# Replacements in a minibinder against RNA polymerase subunit sigma-24

The binder covers a mostly helical surface of sigma-24 from a Chthoniobacterales bacterium, where aliphatic and aromatic patches lie among charged side chains. All structures, and all judgements of whether binding rises, falls or holds, are computed rather than measured.

Target sequence: MSRTAAVGTERLIAHGMEQLERARAGEEFSAFHLEAGIAACHSAAATYEVTDWPKILLLYDLFLERNDSPVIALNRAVALAKVHGPAAGLSALEQIKNKPALRKYYLFYSVLAEFQLESNQAEEAGRNLEKALALTSMPAEQDFLARRLRAVRRHGDH

Starting binder, 94 residues: MRRRSRSKNILFRFIEDFVDRLLEEGSEASREIAERLREILRESRNPQELYGRALMFAVFMRERNPDNPEVRRIASFLIDNLHLRYFFGVFEED

The two are predicted to dock like this:
Amino acid sequence: MSRTAAVGTERLIAHGMEQLERARAGEEFSAFHLEAGIAACHSAAATYEVTDWPKILLLYDLFLERNDSPVIALNRAVALAKVHGPAAGLSALEQIKNKPALRKYYLFYSVLAEFQLESNQAEEAGRNLEKALALTSMPAEQDFLARRLRAVRRHGDH
Amino acid sequence: MRRRSRSKNILFRFIEDFVDRLLEEGSEASREIAERLREILRESRNPQELYGRALMFAVFMRERNPDNPEVRRIASFLIDNLHLRYFFGVFEED
């Protein structure tokens, strides 16, 4: 690892933590403060497995109190599933206000499918991956979804 | 450091494609942002490192350039589009 990259990451983490503390202190804050805090939580984790998902979930909850966004609610559902499991994630997806705004967002169906797969619902996951694939035209995303769909189908064959 | 199998990872591919589009735009801002993203790509060993660095870069870039609509547009696009690709990119490492 480059020493420059390590120093830059530490500075970014410090800046993100400062913004999180300003938000918790009730100072004027915006989406910037909460987004910087979420980024800092991801950057502070030494590995994916030790990511502080409970703090990330708290930050998304604070974000949604100020900005009722279906995209943010979708991101929160991922954090919620990490903390409380895929059934909680599925419930959170069902509770999203203004869910019709996500109807054409292919990543909504991809997240839904992952929670279903983790809940041993491979047939439902496959159907939602097919829907996600039909909604994206970007080759890299099509390649990703096709690989994921094959993996789900291979799981069902055994 | 050694390059990972990032050519198949959705987050790495997304940012690589975005860098290419920024270079095609050709503005001074687009080129500077593309070069910073290229550095982040080179120094990131996995999707977690890439996401944390790219997201933090985008968040701070937007905040520190309030009078530049091109910078704000690019930063907002990254902020809106990185998270779920990170989420799925981590699962590709398994």

Each variant is built on and compared with the working design, the best so far. Replaced residues are always the binder's.

## R13→H

Problem. R13, in helix 1, touches target A140. Would R13→H give a stronger or weaker binder?

Solution. Neither; predicted binding is comparable, and R13 stays. Histidine also touches A140, so this contact apparently needs no arginine.

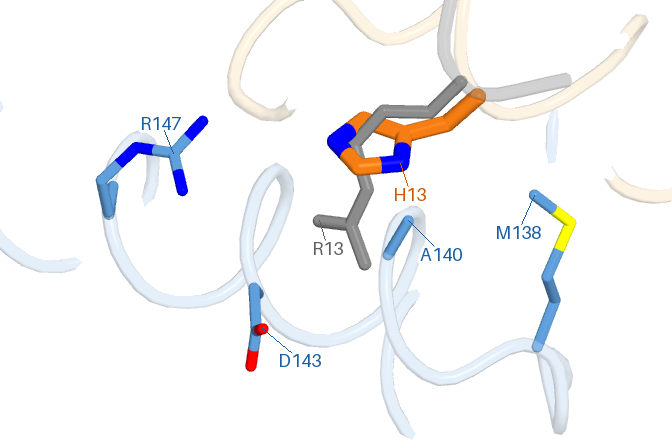
R13→H (old side chain gray, new orange) with target A140, D143 and R147 (blue). In every panel, a dashed line is a polar contact in that particular model; only those that persist from model to model count as bonds in the text.

## M56→Q

Problem. M56, in helix 3, lies against target L12, A39 and A40. What's the verdict on M56→Q?

Solution. Neutral in prediction, so M56 stays. Polar glutamine makes no lasting contact, suggesting that methionine's packing is dispensable.

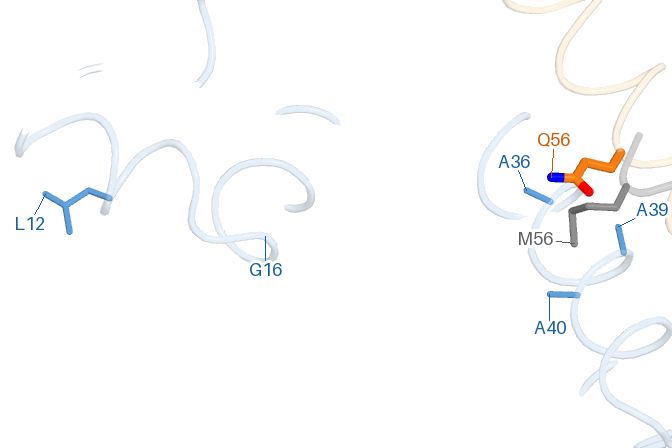
M56→Q with target L12, A39 and A40.

## R13→L

Problem. What consequence does R13→L, at the contact with target A140, have for binding?

Solution. None is predicted, and R13 remains. Leucine keeps the contact, so the position seems indifferent to charge.

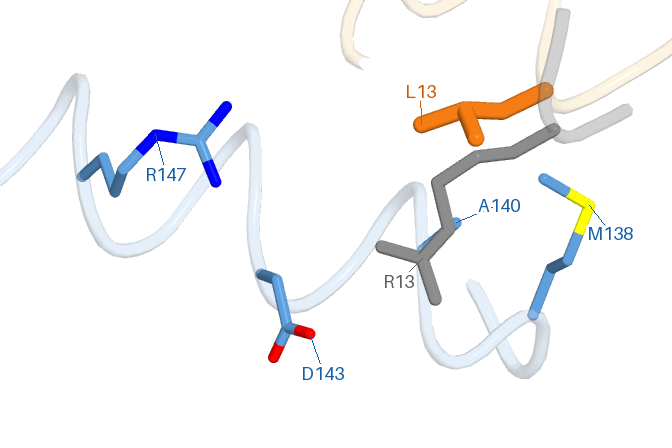
R13→L with target M138 and A140.

## F60→N

Problem. F60, in helix 3, meets target H15 and F32. Should F60→N be considered a gain-of-binding variant?

Solution. No, modelled binding is neutral, and F60 stays. Asparagine only grazes F32, so the ring apparently contributes little.

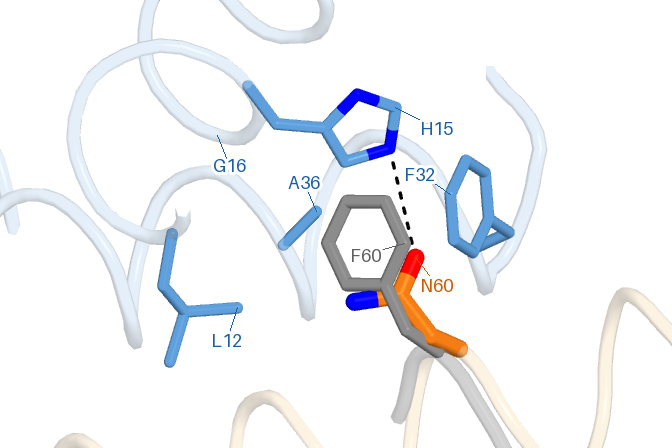
F60→N with target H15 and F32.

## R45→D/E63→D/E92→A

Problem. Loop residue R45 has no lasting contact, E63 touches target F32, and E92 meets target F144 and pairs with R147. Is binding preserved, improved or reduced following these replacements?

Solution. Reduced, by prediction; the variant is dropped. No reliable complex emerges. Alanine cannot form the salt bridge, a possible cause, but no replacement is tested alone.

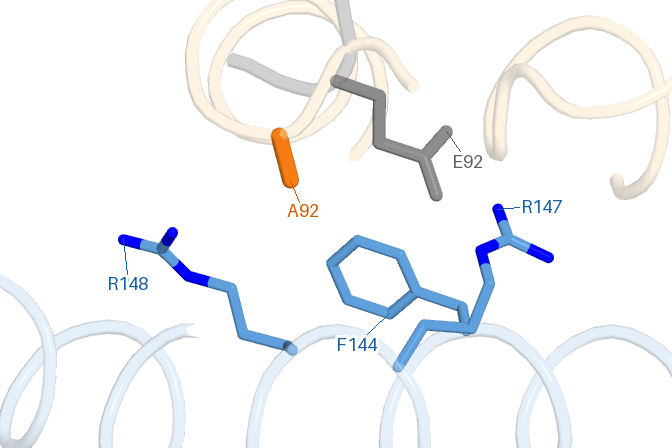
E92→A with target F144 and R147.

## M56→K/Y86→K/F87→M

Problem. M56 covers target L12, A39 and A40. In helix 4, Y86 touches target H42 and Y48, and F87 target V78 and K82. Is this variant stronger or weaker?

Solution. Predicted weaker, and discarded. The binder shifts: K56 loses its contacts, K86 keeps only H42, and M87 reaches target H42, W53 and Y60. Two new charges at packing positions may be costly.

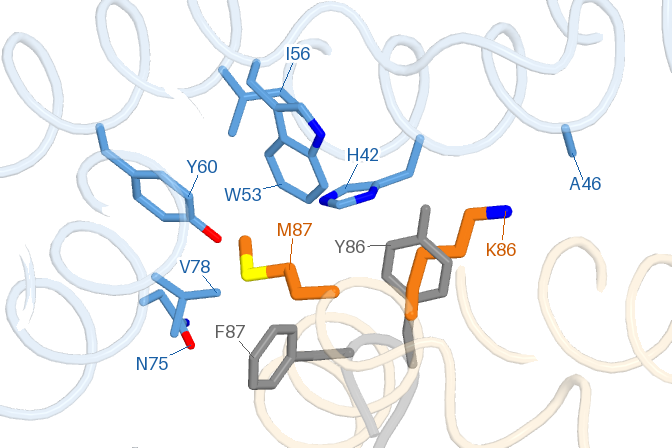
F87→M/Y86→K with target H42, W53, Y60 and V78.

## M56→V/V59→K/L84→F

Problem. M56 lies on target L12, A39 and A40, V59 on target F32, E35 and A36, and L84 on target L74, L107 and V111. What's the verdict?

Solution. Strongly unfavourable, with much weaker predicted binding; nothing is kept. The binder cannot be placed reliably. Lysine and phenylalanine may both crowd their sites.

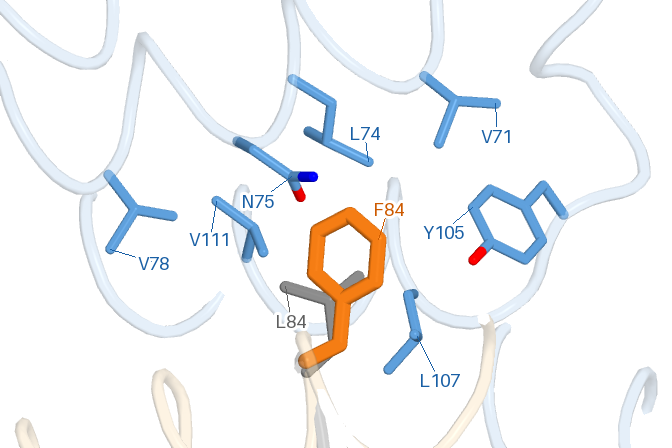
L84→F with target L74, L107 and V111.

## V59→F

Problem. V59, in helix 3, nestles against target F32, E35 and A36. What does V59→F do to binding?

Solution. Predicted binding weakens, so V59 stays. Again no trustworthy complex forms. Together with the lysine variant, this suggests little room for a large side chain against the target helix.

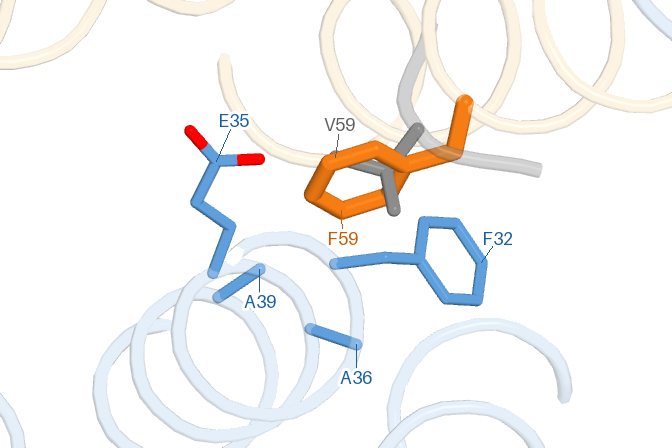
V59→F with target F32, E35 and A36.

## M56→G/R62→I/Y86→M

Problem. M56 touches target L12, A39 and A40, R62 forms a salt bridge with target E35, and Y86 meets target H42 and Y48. Does this variant gain binding?

Solution. No, it is predicted to lose binding and is dropped. The binder moves, G56 scarcely reaches the target, I62 touches F32 in place of E35, and M86 keeps only H42. Any of these could contribute.

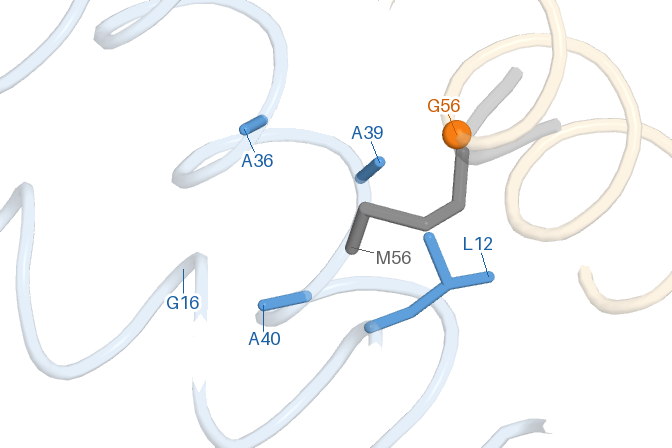
M56→G with target L12, A39 and A40.

## R62→H

Problem. R62, in helix 3, pairs with target E35. Is binding preserved, improved or reduced following R62→H?

Solution. Reduced in the model, so R62 stays. Like isoleucine, the shorter, mostly uncharged histidine settles on target F32, which binder F60 stops touching. The lost salt bridge probably matters.

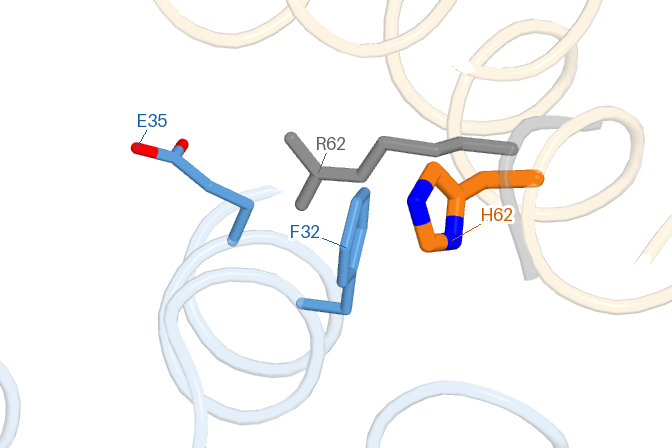
R62→H with target F32 and E35.

## L84→P

Problem. L84, in helix 4, contacts target L74, L107 and V111. Would L84→P make a stronger or weaker binder?

Solution. Stronger, by prediction, and P84 enters the working design. Proline retains L107 and V111, while binder helix 1 gains contacts with target M138, D143 and the A140 backbone. A compact, rigid residue may let the binder seat better.

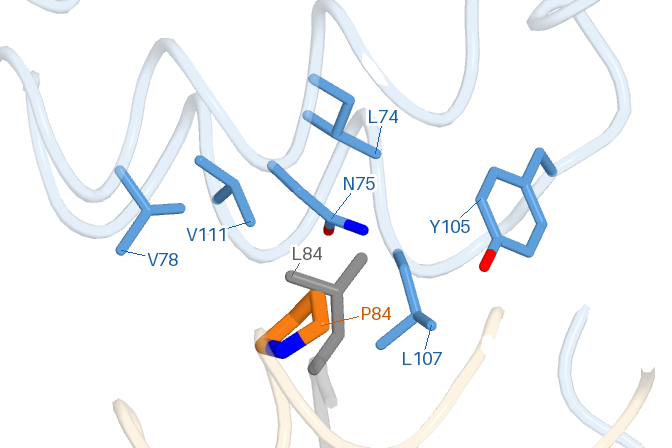
L84→P with target L74, L107 and V111.

## N68→D/H83→E/F88→L

Problem. Loop residue N68 has no lasting contact, H83 touches target W53, N75 and V78, and F88 target S110, E114 and F144. What's the verdict?

Solution. Favourable: predicted binding improves, and all three are kept. E83 hydrogen-bonds to target Y60, L88 retains S110 and F144, and D68 makes no steady contact. A carboxylate suits a tyrosine hydroxyl, though its share of the gain is unknown.

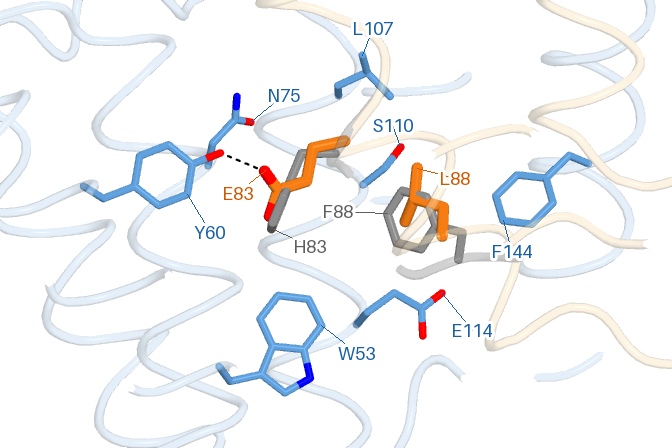
H83→E/F88→L with target Y60, N75, S110 and F144.

## F18→V/N81→S/R85→L

Problem. F18 has no steady contact, N81 hydrogen-bonds to target Y105, and R85 touches target L107 and pairs with E141. What consequence follows for binding?

Solution. Predicted binding strengthens, and all three carry forward. V18 grazes target M138, S81 grazes Y105 and L107, and L85 keeps L107. Binder D17 bonds to the target A140 backbone. Closer seating of helix 1 may offset the lost polar pairs.

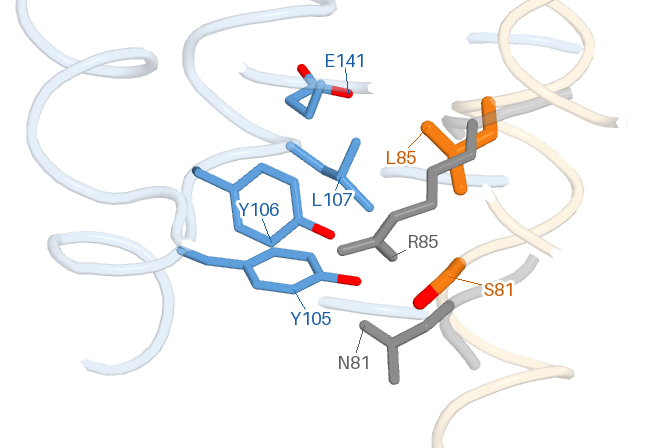
R85→L/N81→S with target Y105, L107 and E141.

## Q48→R/E63→R/E83→H

Problem. Q48 hydrogen-bonds to the target H42 backbone, E63 touches target F32, and E83 now hydrogen-bonds to target H42 and Y60. Is this a gain-of-binding variant?

Solution. No, predicted binding falls sharply, and it is dropped. R48 bonds to the backbone of target S43, A45 and A46, and R63 keeps F32. H83 loses both of glutamate's bonds, a plausible cause, although the added positive charges could also hurt.

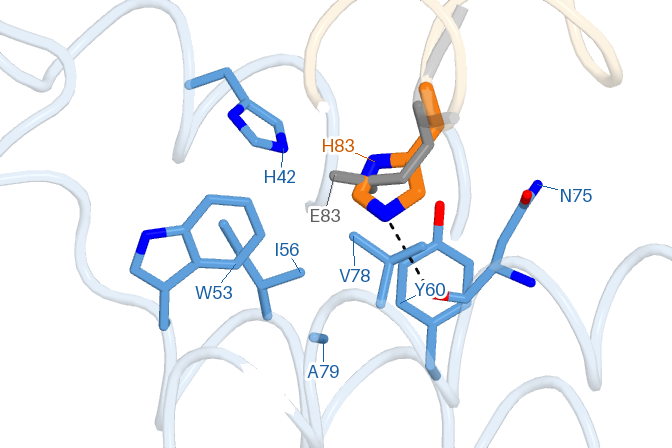
E83→H with target H42, Y60 and N75.

## Q48→H/M56→T/R64→A

Problem. Q48 bonds to the target H42 backbone, M56 covers target L12, A39 and A40, and R64 has no lasting contact. Is binding preserved, improved or reduced?

Solution. Preserved in prediction; the working design stands. H48 bonds to the backbone of H42 and A45, T56 touches L12 and bonds to target S43, and A64 stays clear. New bonds may balance lost packing.

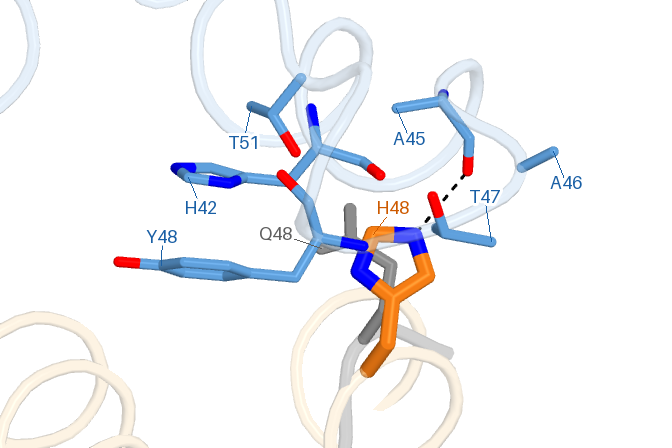
Q48→H with target H42, A45, T47 and Y48.

## S81→I

Problem. S81, in helix 4, brushes target Y105 and L107. Would S81→I bind more strongly or more weakly?

Solution. Neither, as modelled, so S81 stays. Isoleucine rests on target Y106 and L107, but extra hydrophobic contact here seems to add little.

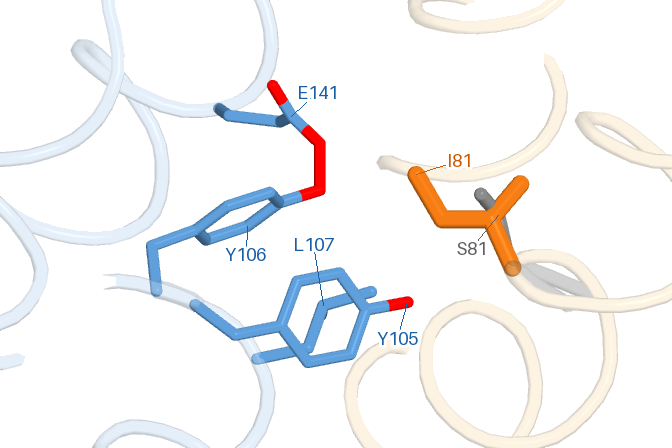
S81→I with target Y105, Y106 and L107.

## L55→A

Problem. L55, in helix 3, touches target A39. What's the verdict on L55→A?

Solution. Favourable: computed binding improves, and A55 is kept. Alanine still meets A39, while binder Y86 gains target H42 and binder R36 bonds to the target V7 backbone. Less bulk may let the helices approach more closely.

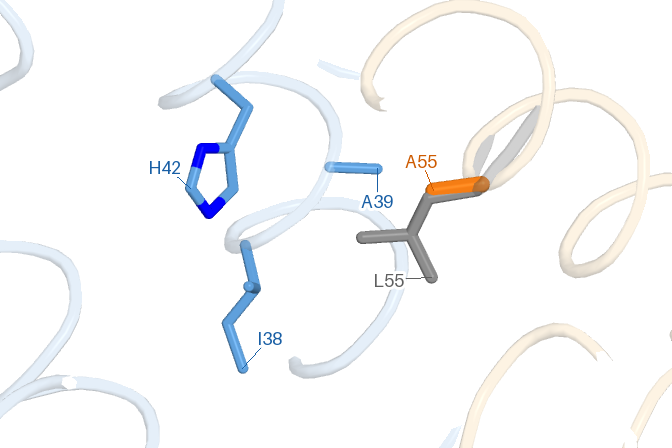
L55→A with target I38, A39 and H42.

## S5→E/S7→R/D17→Y

Problem. Loop residues S5 and S7 have no steady contacts. D17 touches target P139 and bonds to the A140 backbone, near the like charge of target E141. How does binding respond?

Solution. No change is predicted, and the working design stands. E5 and R7 stay clear, while Y17 lies on target M138 and P139. New packing and relief from repulsion may offset the lost hydrogen bond.

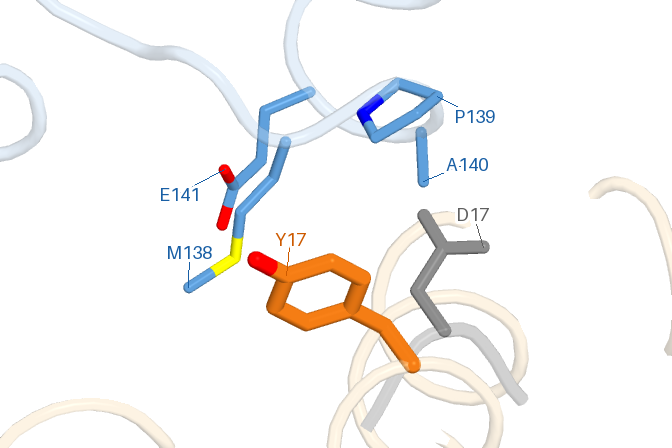
D17→Y with target M138, P139, A140 and E141.

## The resulting design

The best design carries F18→V/L55→A/N68→D/N81→S/H83→E/L84→P/R85→L/F88→L. It is predicted to bind far better than the start, with a confidently modelled interface.

Final binder: MRRRSRSKNILFRFIEDVVDRLLEEGSEASREIAERLREILRESRNPQELYGRAAMFAVFMRERNPDDPEVRRIASFLIDSLEPLYFLGVFEED

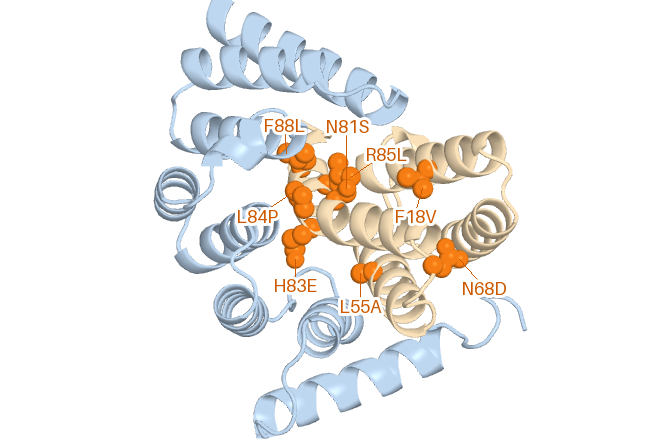
The final complex, with the target pale blue, the binder pale orange and changed side chains as orange spheres.

## What this target wants

Binder helices 3 and 4 carry most of the interface, supported by helix 1 along target M138 to F144. In helix 3, the predictions favor alanine at 55 against target A39, compact valine at 59 against target F32 and A36, and arginine at 62 to pair with target E35.

In helix 4, they favor proline at 84 beside target L107. Evidence from combined replacements also supports glutamate at 83 for target H42 and Y60, tyrosine at 86 for target H42 and Y48, leucines at 85 and 88 for target L107 and F144, and glutamate at 92 for target R147.

Positions 13, 60 and 81 tolerate the replacements tried, and 56 accepts glutamine or threonine. The predictions discourage bulk at 55 or 59, loss of the arginine at 62 and, less certainly, a return to histidine at 83.